# Minibinder design against a restriction endonuclease type IV Mrr domain-containing protein

Target sequence: MQEFKVERIIKEWFKKRGYIVEEEFLGPGGNKIDMRARKNQEQWIVEAKGDYDRNTAQYQVNFDTGIGQLVKSISTVNENISYAICIPFTRTEQHKRLSYRLILPKYSESIVFERLNINLILIRDDRSVEVVESKNVRKFLKNLKKSQKS

Starting binder: GIVDTANFSPEQRKERYEELERQLKEAGKDAERKKAVVANLLKLADDVAKSEHPLLVKVLEAIAEAQQ

Modelled complex:
């Protein structure tokens, strides 16, 4: 799924949930932000990454770069601001297909997601959206790692 | 100032991380010193994200700790 499709799906998903969505704006210090979604006092800052069925190293670089871009947008840890990286994510491993499933377990021992309030937003093949809340990301990735090893 | 690490070797980037981690511990609760260290950790994170995932995770954890 190309990145522009990932961006379109997540923007529409937030809009349908009553958020005002702002695209391609400058955050603190002039850092470019892909998307901000606001509803009442709730705010989301979202970085979207696509896939292109490249080698595993390229998926790792795409994800890591996305995290780096989000972290540059964090001026302080704030309970009212949720950060997210949004990626395509199949429900099952498909027949040796390259995906973020292969690289995500490398974060399974990290506290970064819960400490910085970084959520995972997963876009399935049927275009459904799943949110893994920041406090649950480490457990989700550990379970993902176990399922791939057994 | 922010030190540019784009041309550092992997070993030099690891040494830079270790130095910044020490500076972070030495800063304690000094908000201005922590802010300066975090700016350098962010620069290092950007450079290591391209090829050095294990070091990136350590850098991000240091940033997360500093922001607590």
């Amino acid at each position: 799924m190309q990145e522009f499709k990932v961006e379109r799906i997540i923007k529409e998903w937030f809009k349908k949930r009553g958020y005002i969505v702002e695209e391609e704006f400058l955050g603190p210090g002039g850092n470019k932000i892909d998307m901000r979604a606001r509803k009442n006092q709730e705010q989301w800052i979202v970085e979207a990454k696509g896939d292109y069925d490249r080698n595993t190293a390229q998926y790792q670089v795409n994800f890591d770069t996305g995290i780096g871009q989000l972290v540059k947008s964090i001026s302080t840890v704030n309970e009212n601001i949720s950060y997210a990286i949004c990626i395509p994510f199949t429900r099952t491993e498909q027949h040796k297909r390259l995906s973020y499933r292969l690289i995500l377990p490398k974060y399974s021992e990290s506290i970064v997601f819960e400490r910085l309030n970084i959520n995972l937003i997963l876009i399935r093949d049927d275009r459904s959206v799943e949110v893994v809340e920041s406090k649950n990301v480490r457990k989700f990735l550990k379970n993902l790692k176990k399922s791939q090893k057994s | 100032g922010i030190v540019d690490t784009a041309n550092f070797s992997p070993e030099q980037r690891k040494e830079r991380y270790e130095e910044l981690e020490r500076q972070l511990k030495e800063a304690g609760k000094d908000a201005e010193r922590k802010k300066a260290v975090v700016a350098n950790l962010l620069k290092l994170a950007d450079d290591v994200a391209k090829s050095e995932h294990p070091l990136l995770v350590k850098v991000l954890e240091a940033i997360a700790e500093a922001q607590q």

All structures and binding changes described here were computed, and none was checked by measurement.

## Round 1: H53I/E61D

With H53I/E61D, the starting design was predicted to remain much the better binder. In the binder's third helix, His53 had hydrogen-bonded to target Gln60 and Asp64 and packed against Lys106 and Tyr107, while Glu61 had hydrogen-bonded to target Ser110. Isoleucine cannot make side-chain hydrogen bonds, a plausible cost, but the variant could not be placed reliably and neither mutation was isolated.

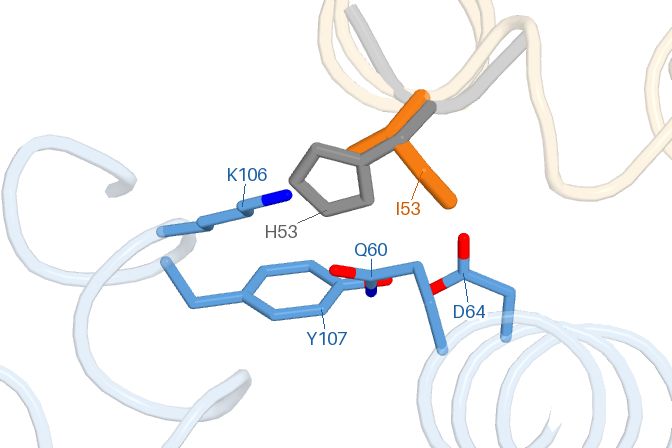
H53I on the earlier pose near target Gln60, Asp64, Lys106 and Tyr107, with the old side chain gray, the new one orange and target residues blue. Here and below, any dashes link polar atoms that lie close in one sampled model; the discussion ignores those that don't recur across predictions.

## Round 2: L42M/Q68L

L42M/Q68L produced far looser predicted binding than the best design so far. Binder Leu42, in the second helix, had rested on target Val71 and Lys72, and the terminal Gln68 only grazed target Arg115. Flexible methionine may fill leucine's place less well, although the pose was too uncertain to show it.

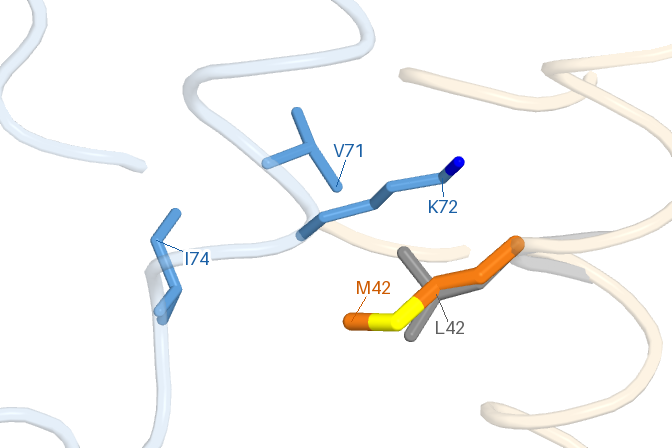
L42M beside target Val71, Lys72 and Ile74.

## Round 3: V3P/R22E/A49P/K50Q

For V3P/R22E/A49P/K50Q, predicted affinity fell sharply, and no dependable pose emerged. Binder Val3 and Arg22 had no lasting target contacts, and loop residue Lys50 only brushed target Val61. Ala49, however, packed against target Asp64 from the second helix, which a proline could distort because it lacks a backbone amide hydrogen.

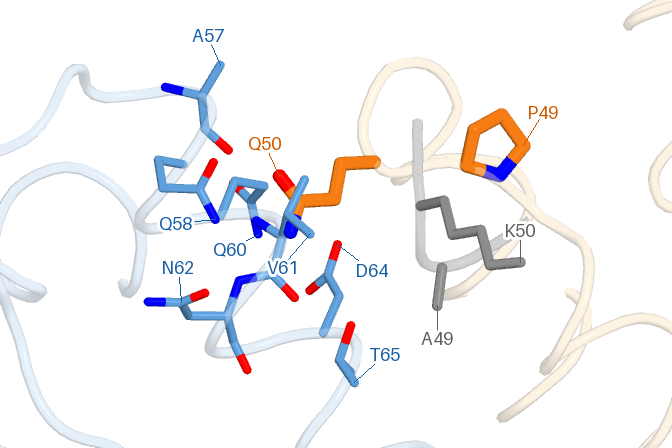
A49P and K50Q on the earlier pose, near target Gln60, Val61, Asp64 and Thr65.

## Round 4: D46K/K50E/H53Y/E65M

The D46K/K50E/H53Y/E65M complex was modelled as much less tight than the best design so far, with an uncertain geometry. Binder Asp46 had formed a salt bridge with target Lys72, so lysine would put like charges together. Tyrosine may also be too long to reproduce the hydrogen bonds of His53. Binder Lys50 and Glu65 had been peripheral.

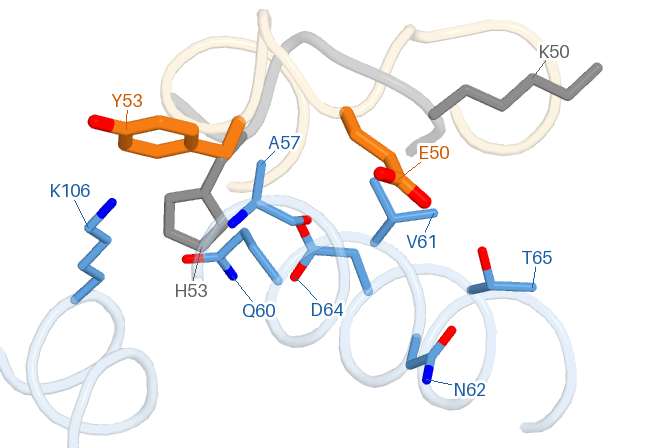
H53Y and K50E on the earlier pose, near target Gln60, Val61, Asp64 and Lys106.

## Round 5: K50V/H53K/E65N/Q68D

Against K50V/H53K/E65N/Q68D, the best design so far kept a wide lead in predicted binding. Of the four binder residues, only His53 had substantial contacts. Lysine could in principle pair with target Asp64, but it lacks histidine's compact ring and would bring positive charge near target Lys106. No trustworthy pose was available to test that reading.

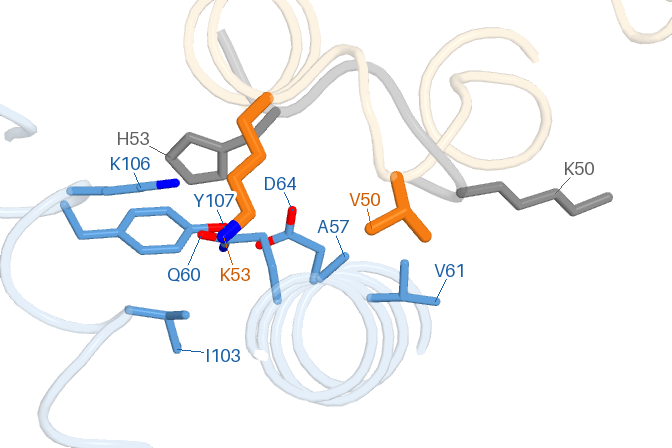
H53K and K50V on the earlier pose, near target Gln60, Val61, Asp64, Lys106 and Tyr107.

## Round 6: L42M/E65P

L42M/E65P gave much weaker computed binding and no settled pose. Methionine again replaced the binder leucine lying on target Val71 and Lys72. Binder Glu65 scarcely reached target Arg115, but proline there could disrupt the end of the third helix, so either mutation might be responsible.

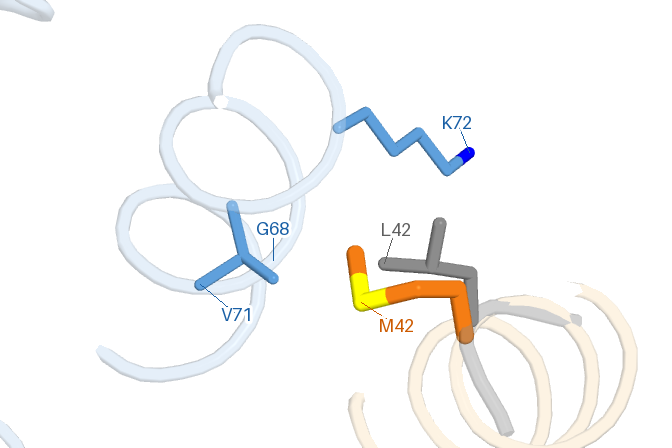
L42M on the earlier pose, near target Gly68, Val71 and Lys72.

## Round 7: L60M/Q67L

With L60M/Q67L, predicted affinity dropped steeply. Binder Leu60 had sat in a hydrophobic patch formed by target Ile67, Val71 and Val112, whereas binder Gln67 only skimmed target Ile74, Thr76 and Val77. The patch may prefer leucine's branched shape, but the new contacts could not be established.

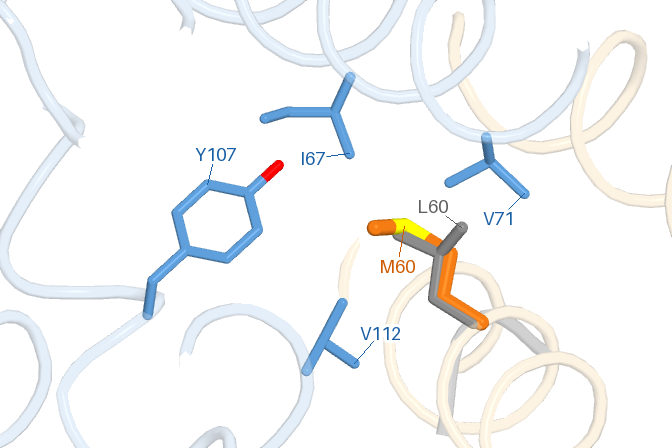
L60M among target Ile67, Val71, Tyr107 and Val112.

## Round 8: L56I/E61W/I63V/E65T

The L56I/E61W/I63V/E65T variant was predicted to bind far less tightly, and its placement was doubtful. Binder Leu56 had packed on target Asp64, and Ile63 on target Val71. Valine would shorten the latter contact, and tryptophan would replace the carboxylate that bonded to target Ser110. The added β-branched residues might also weaken the third helix.

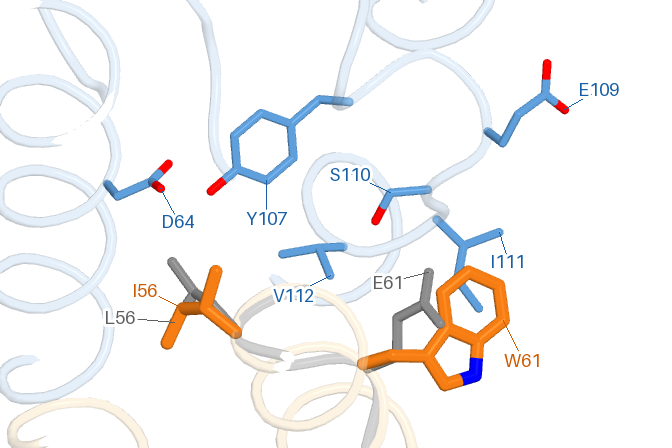
E61W and L56I on the earlier pose, near target Asp64, Tyr107, Ser110 and Val112.

## Round 9: V57I/L60F

V57I/L60F left the best design so far well ahead as a predicted binder. Both mutations enlarged hydrophobic side chains in the third helix: Val57 had touched target Tyr107, and Leu60 the neighboring aliphatic patch. Crowding is a reasonable guess, though no reliable pose supported it.

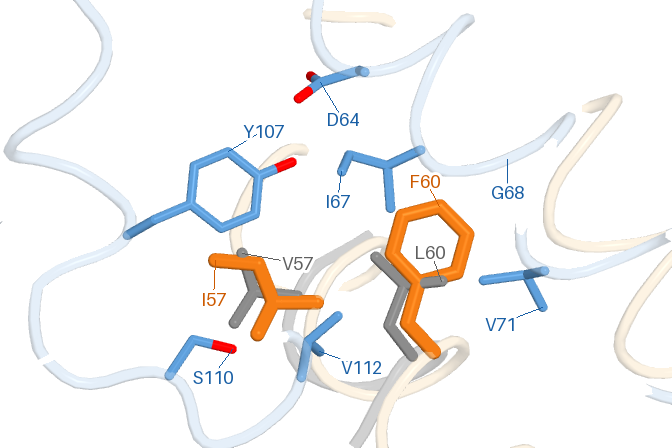
L60F and V57I near target Ile67, Val71, Tyr107 and Val112.

## Round 10: D46Q/L56M/E61L/E65V

D46Q/L56M/E61L/E65V loosened predicted binding greatly and left the pose unresolved. Glutamine cannot keep binder Asp46's salt bridge to target Lys72, and leucine cannot keep Glu61's hydrogen bond to target Ser110. Those losses may have mattered, but they cannot be separated from the changes at binder positions 56 and 65.

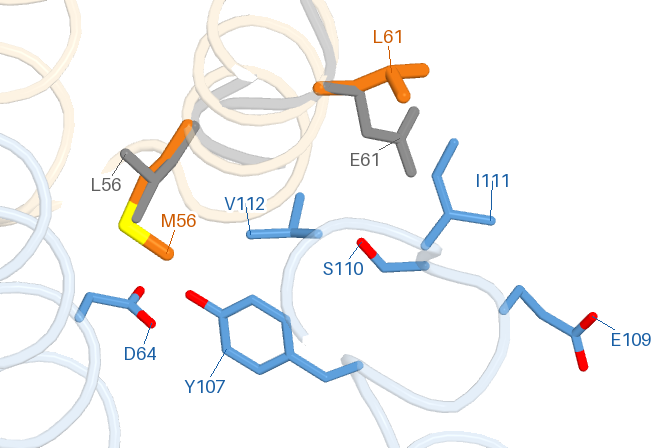
E61L and L56M on the earlier pose, near target Asp64, Ser110, Ile111 and Val112.

## Round 11: K50I/V57A

For K50I/V57A, computed affinity went down markedly, again without a credible pose. Alanine would offer target Tyr107 less surface than binder Val57 had. Isoleucine in the binder's loop might suit target Val61 chemically, but any benefit was not apparent in this pair.

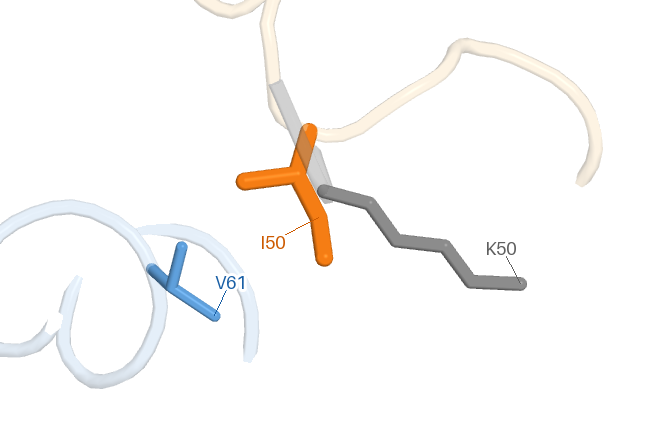
K50I beside target Val61.

## Round 12: L56K/L60S

The L56K/L60S complex was predicted to be far weaker than the best design so far and could not be modelled with confidence. Both binder leucines became polar. Serine would probably leave target Ile67, Val71 and Val112 poorly covered, and any attraction between Lys56 and target Asp64 did not rescue the variant.

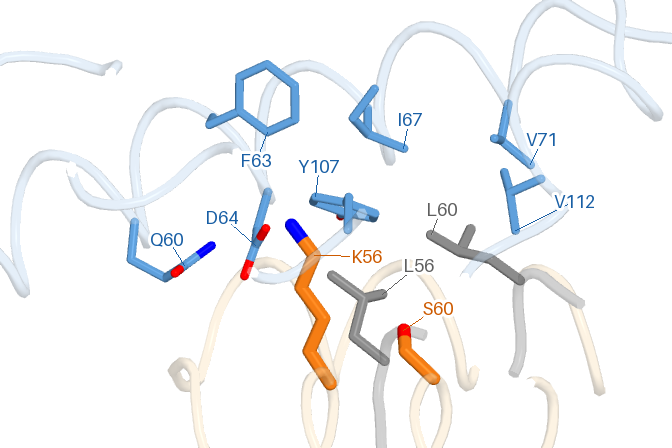
L60S and L56K on the earlier pose, near target Asp64, Ile67, Val71 and Val112.

## Round 13: L42F/H53L/L56R/L60M

With L42F/H53L/L56R/L60M, the best design so far stayed far ahead in predicted affinity. Four interface residues changed together, removing binder His53's hydrogen-bonding ring and reshaping the contacts with target Val71, Lys72 and Asp64. The pose was unreliable, so the loss could not be traced to one mutation.

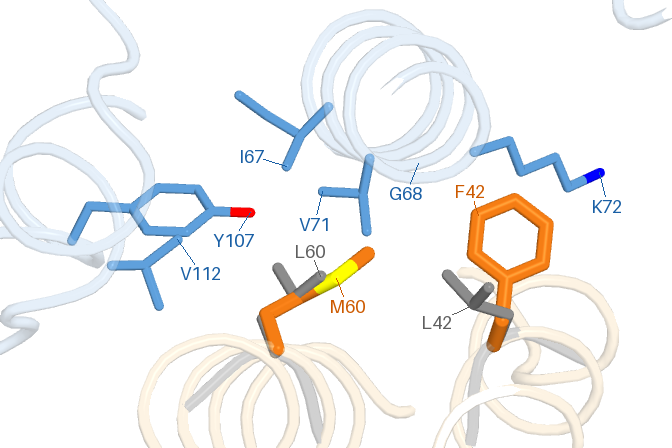
L60M and L42F on the earlier pose, near target Ile67, Val71, Lys72 and Val112.

## Round 14: E65F/Q68M

E65F/Q68M produced looser predicted binding, though the loss was smaller than in earlier rounds. Binder Glu65 and Gln68 had made only glancing contact with target Arg115, and the variant had no firm pose, so the contacts explain little. Hydrophobic replacements may simply be poor neighbors for that arginine.

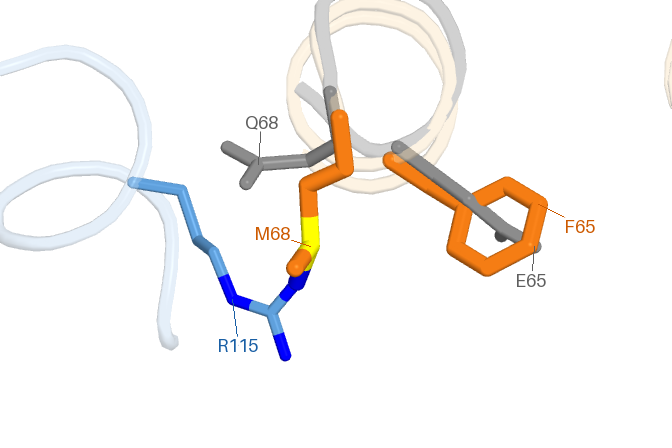
Q68M and E65F near target Arg115.

## Round 15: E61D/Q67R

For E61D/Q67R, predicted affinity went up, and this became the best design so far. Binder Asp61 kept the hydrogen bond to target Ser110, added one to the backbone of Ile111, and packed on these two residues instead of Val112. The shorter side chain seems well placed for this loop-to-helix junction, where backbone amides can bind a carboxylate.

Where binder Gln67 had made only marginal contact, Arg67 hydrogen-bonded to the backbone of target Val71 and Ile74 and packed against Ile74 and Leu116. Arginine's long stem and hydrogen-bond donors suit such a mix of hydrophobic surface and carbonyls. Either mutation could have supplied the gain, and E61D's presence here suggests H53I was the larger problem in round 1.

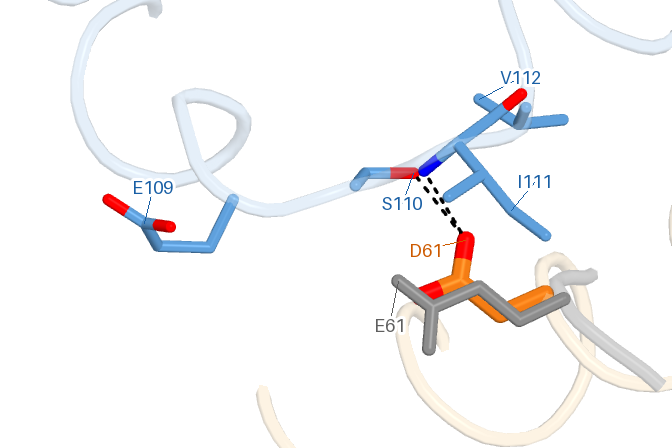
E61D beside target Glu109, Ser110, Ile111 and Val112.

## Round 16: L56F/R67I

The L56F/R67I variant was predicted to bind more tightly than the round 15 design and was carried forward. Binder Phe56 packed on target Asp64 as leucine had, perhaps with a broader surface. Binder Ile67 gave up arginine's backbone hydrogen bonds but kept the packing on target Ile74 and Leu116 and added Thr76. Those hydrogen bonds thus appeared dispensable, although Phe56 may have compensated for their loss.

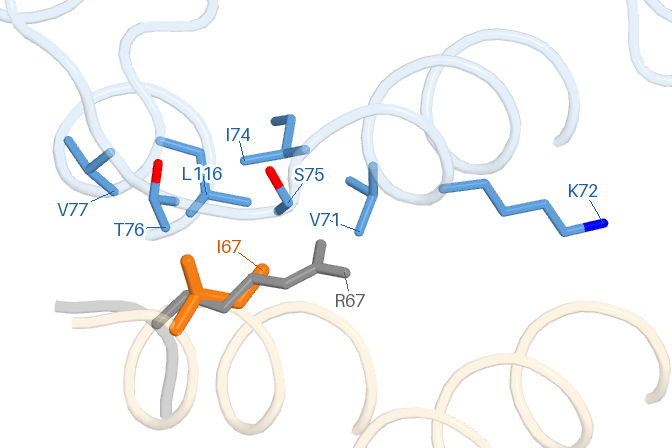
R67I near target Val71, Ile74, Thr76 and Leu116.

## Round 17: E21K/E32A/P54G/I67R

With E21K/E32A/P54G/I67R, the best design so far was outperformed in predicted binding, and all four mutations were kept. Binder Arg67 lost isoleucine's contact with target Thr76 and regained the backbone hydrogen bonds to Val71 and Ile74, while the unchanged Lys50 now packed on target Val61. Binder positions 21, 32 and 54, one in each helix, made no persistent target contact before or after. They may have acted through charge or helix positioning, so the gain cannot be assigned to arginine alone.

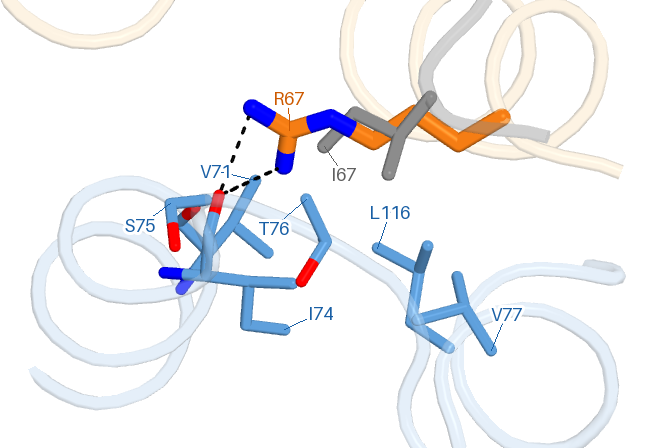
I67R near target Val71, Ile74, Thr76 and Leu116.

## The final design

The best design overall came from round 17 and carried E21K/E32A/P54G/L56F/E61D/Q67R relative to the start. It had a confidently modelled interface and was predicted to bind far better than the starting binder.

Final binder: GIVDTANFSPEQRKERYEELKRQLKEAGKDAARKKAVVANLLKLADDVAKSEHGLFVKVLDAIAEARQ

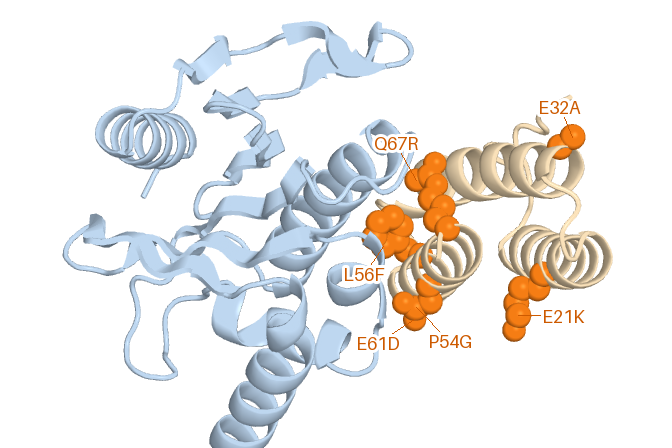
The final complex, with the target pale blue, the binder pale orange and side chains that differ from the start as orange spheres.

## What this target wants from a binder

The predictions favor an interface carried mainly by the binder's third helix. At its center, Leu60, Ile63 and Ala64 covered the hydrophobic surface of target Ile67, Val71, Val112 and Leu116. Val57 met target Tyr107, Phe56 lay on target Asp64, and Leu42 reached target Lys72 from the second helix.

Around that core, the predictions favor well-placed polar groups: histidine at binder position 53 for target Gln60 and Asp64, and a carboxylate at 61, aspartate in the best designs, for target Ser110 and the adjoining backbone. Position 67 appears to need a side chain that packs on target Ile74 and Leu116. Arginine and isoleucine both did so, with arginine adding backbone hydrogen bonds. In the final model, binder Glu65 also packed on target Ile111, and Gln68 hydrogen-bonded to Arg115.

The predictions argue against replacing binder Leu42, His53, Val57 or Leu60, putting proline into the contacting helices, or making the polar C-terminal positions 65 and 68 hydrophobic. Removing the charge of Asp46 also fared poorly, though its salt bridge was not among the final contacts. These cautions are tentative, since every mutation was tested alongside others and none of the losing variants had a reliable pose.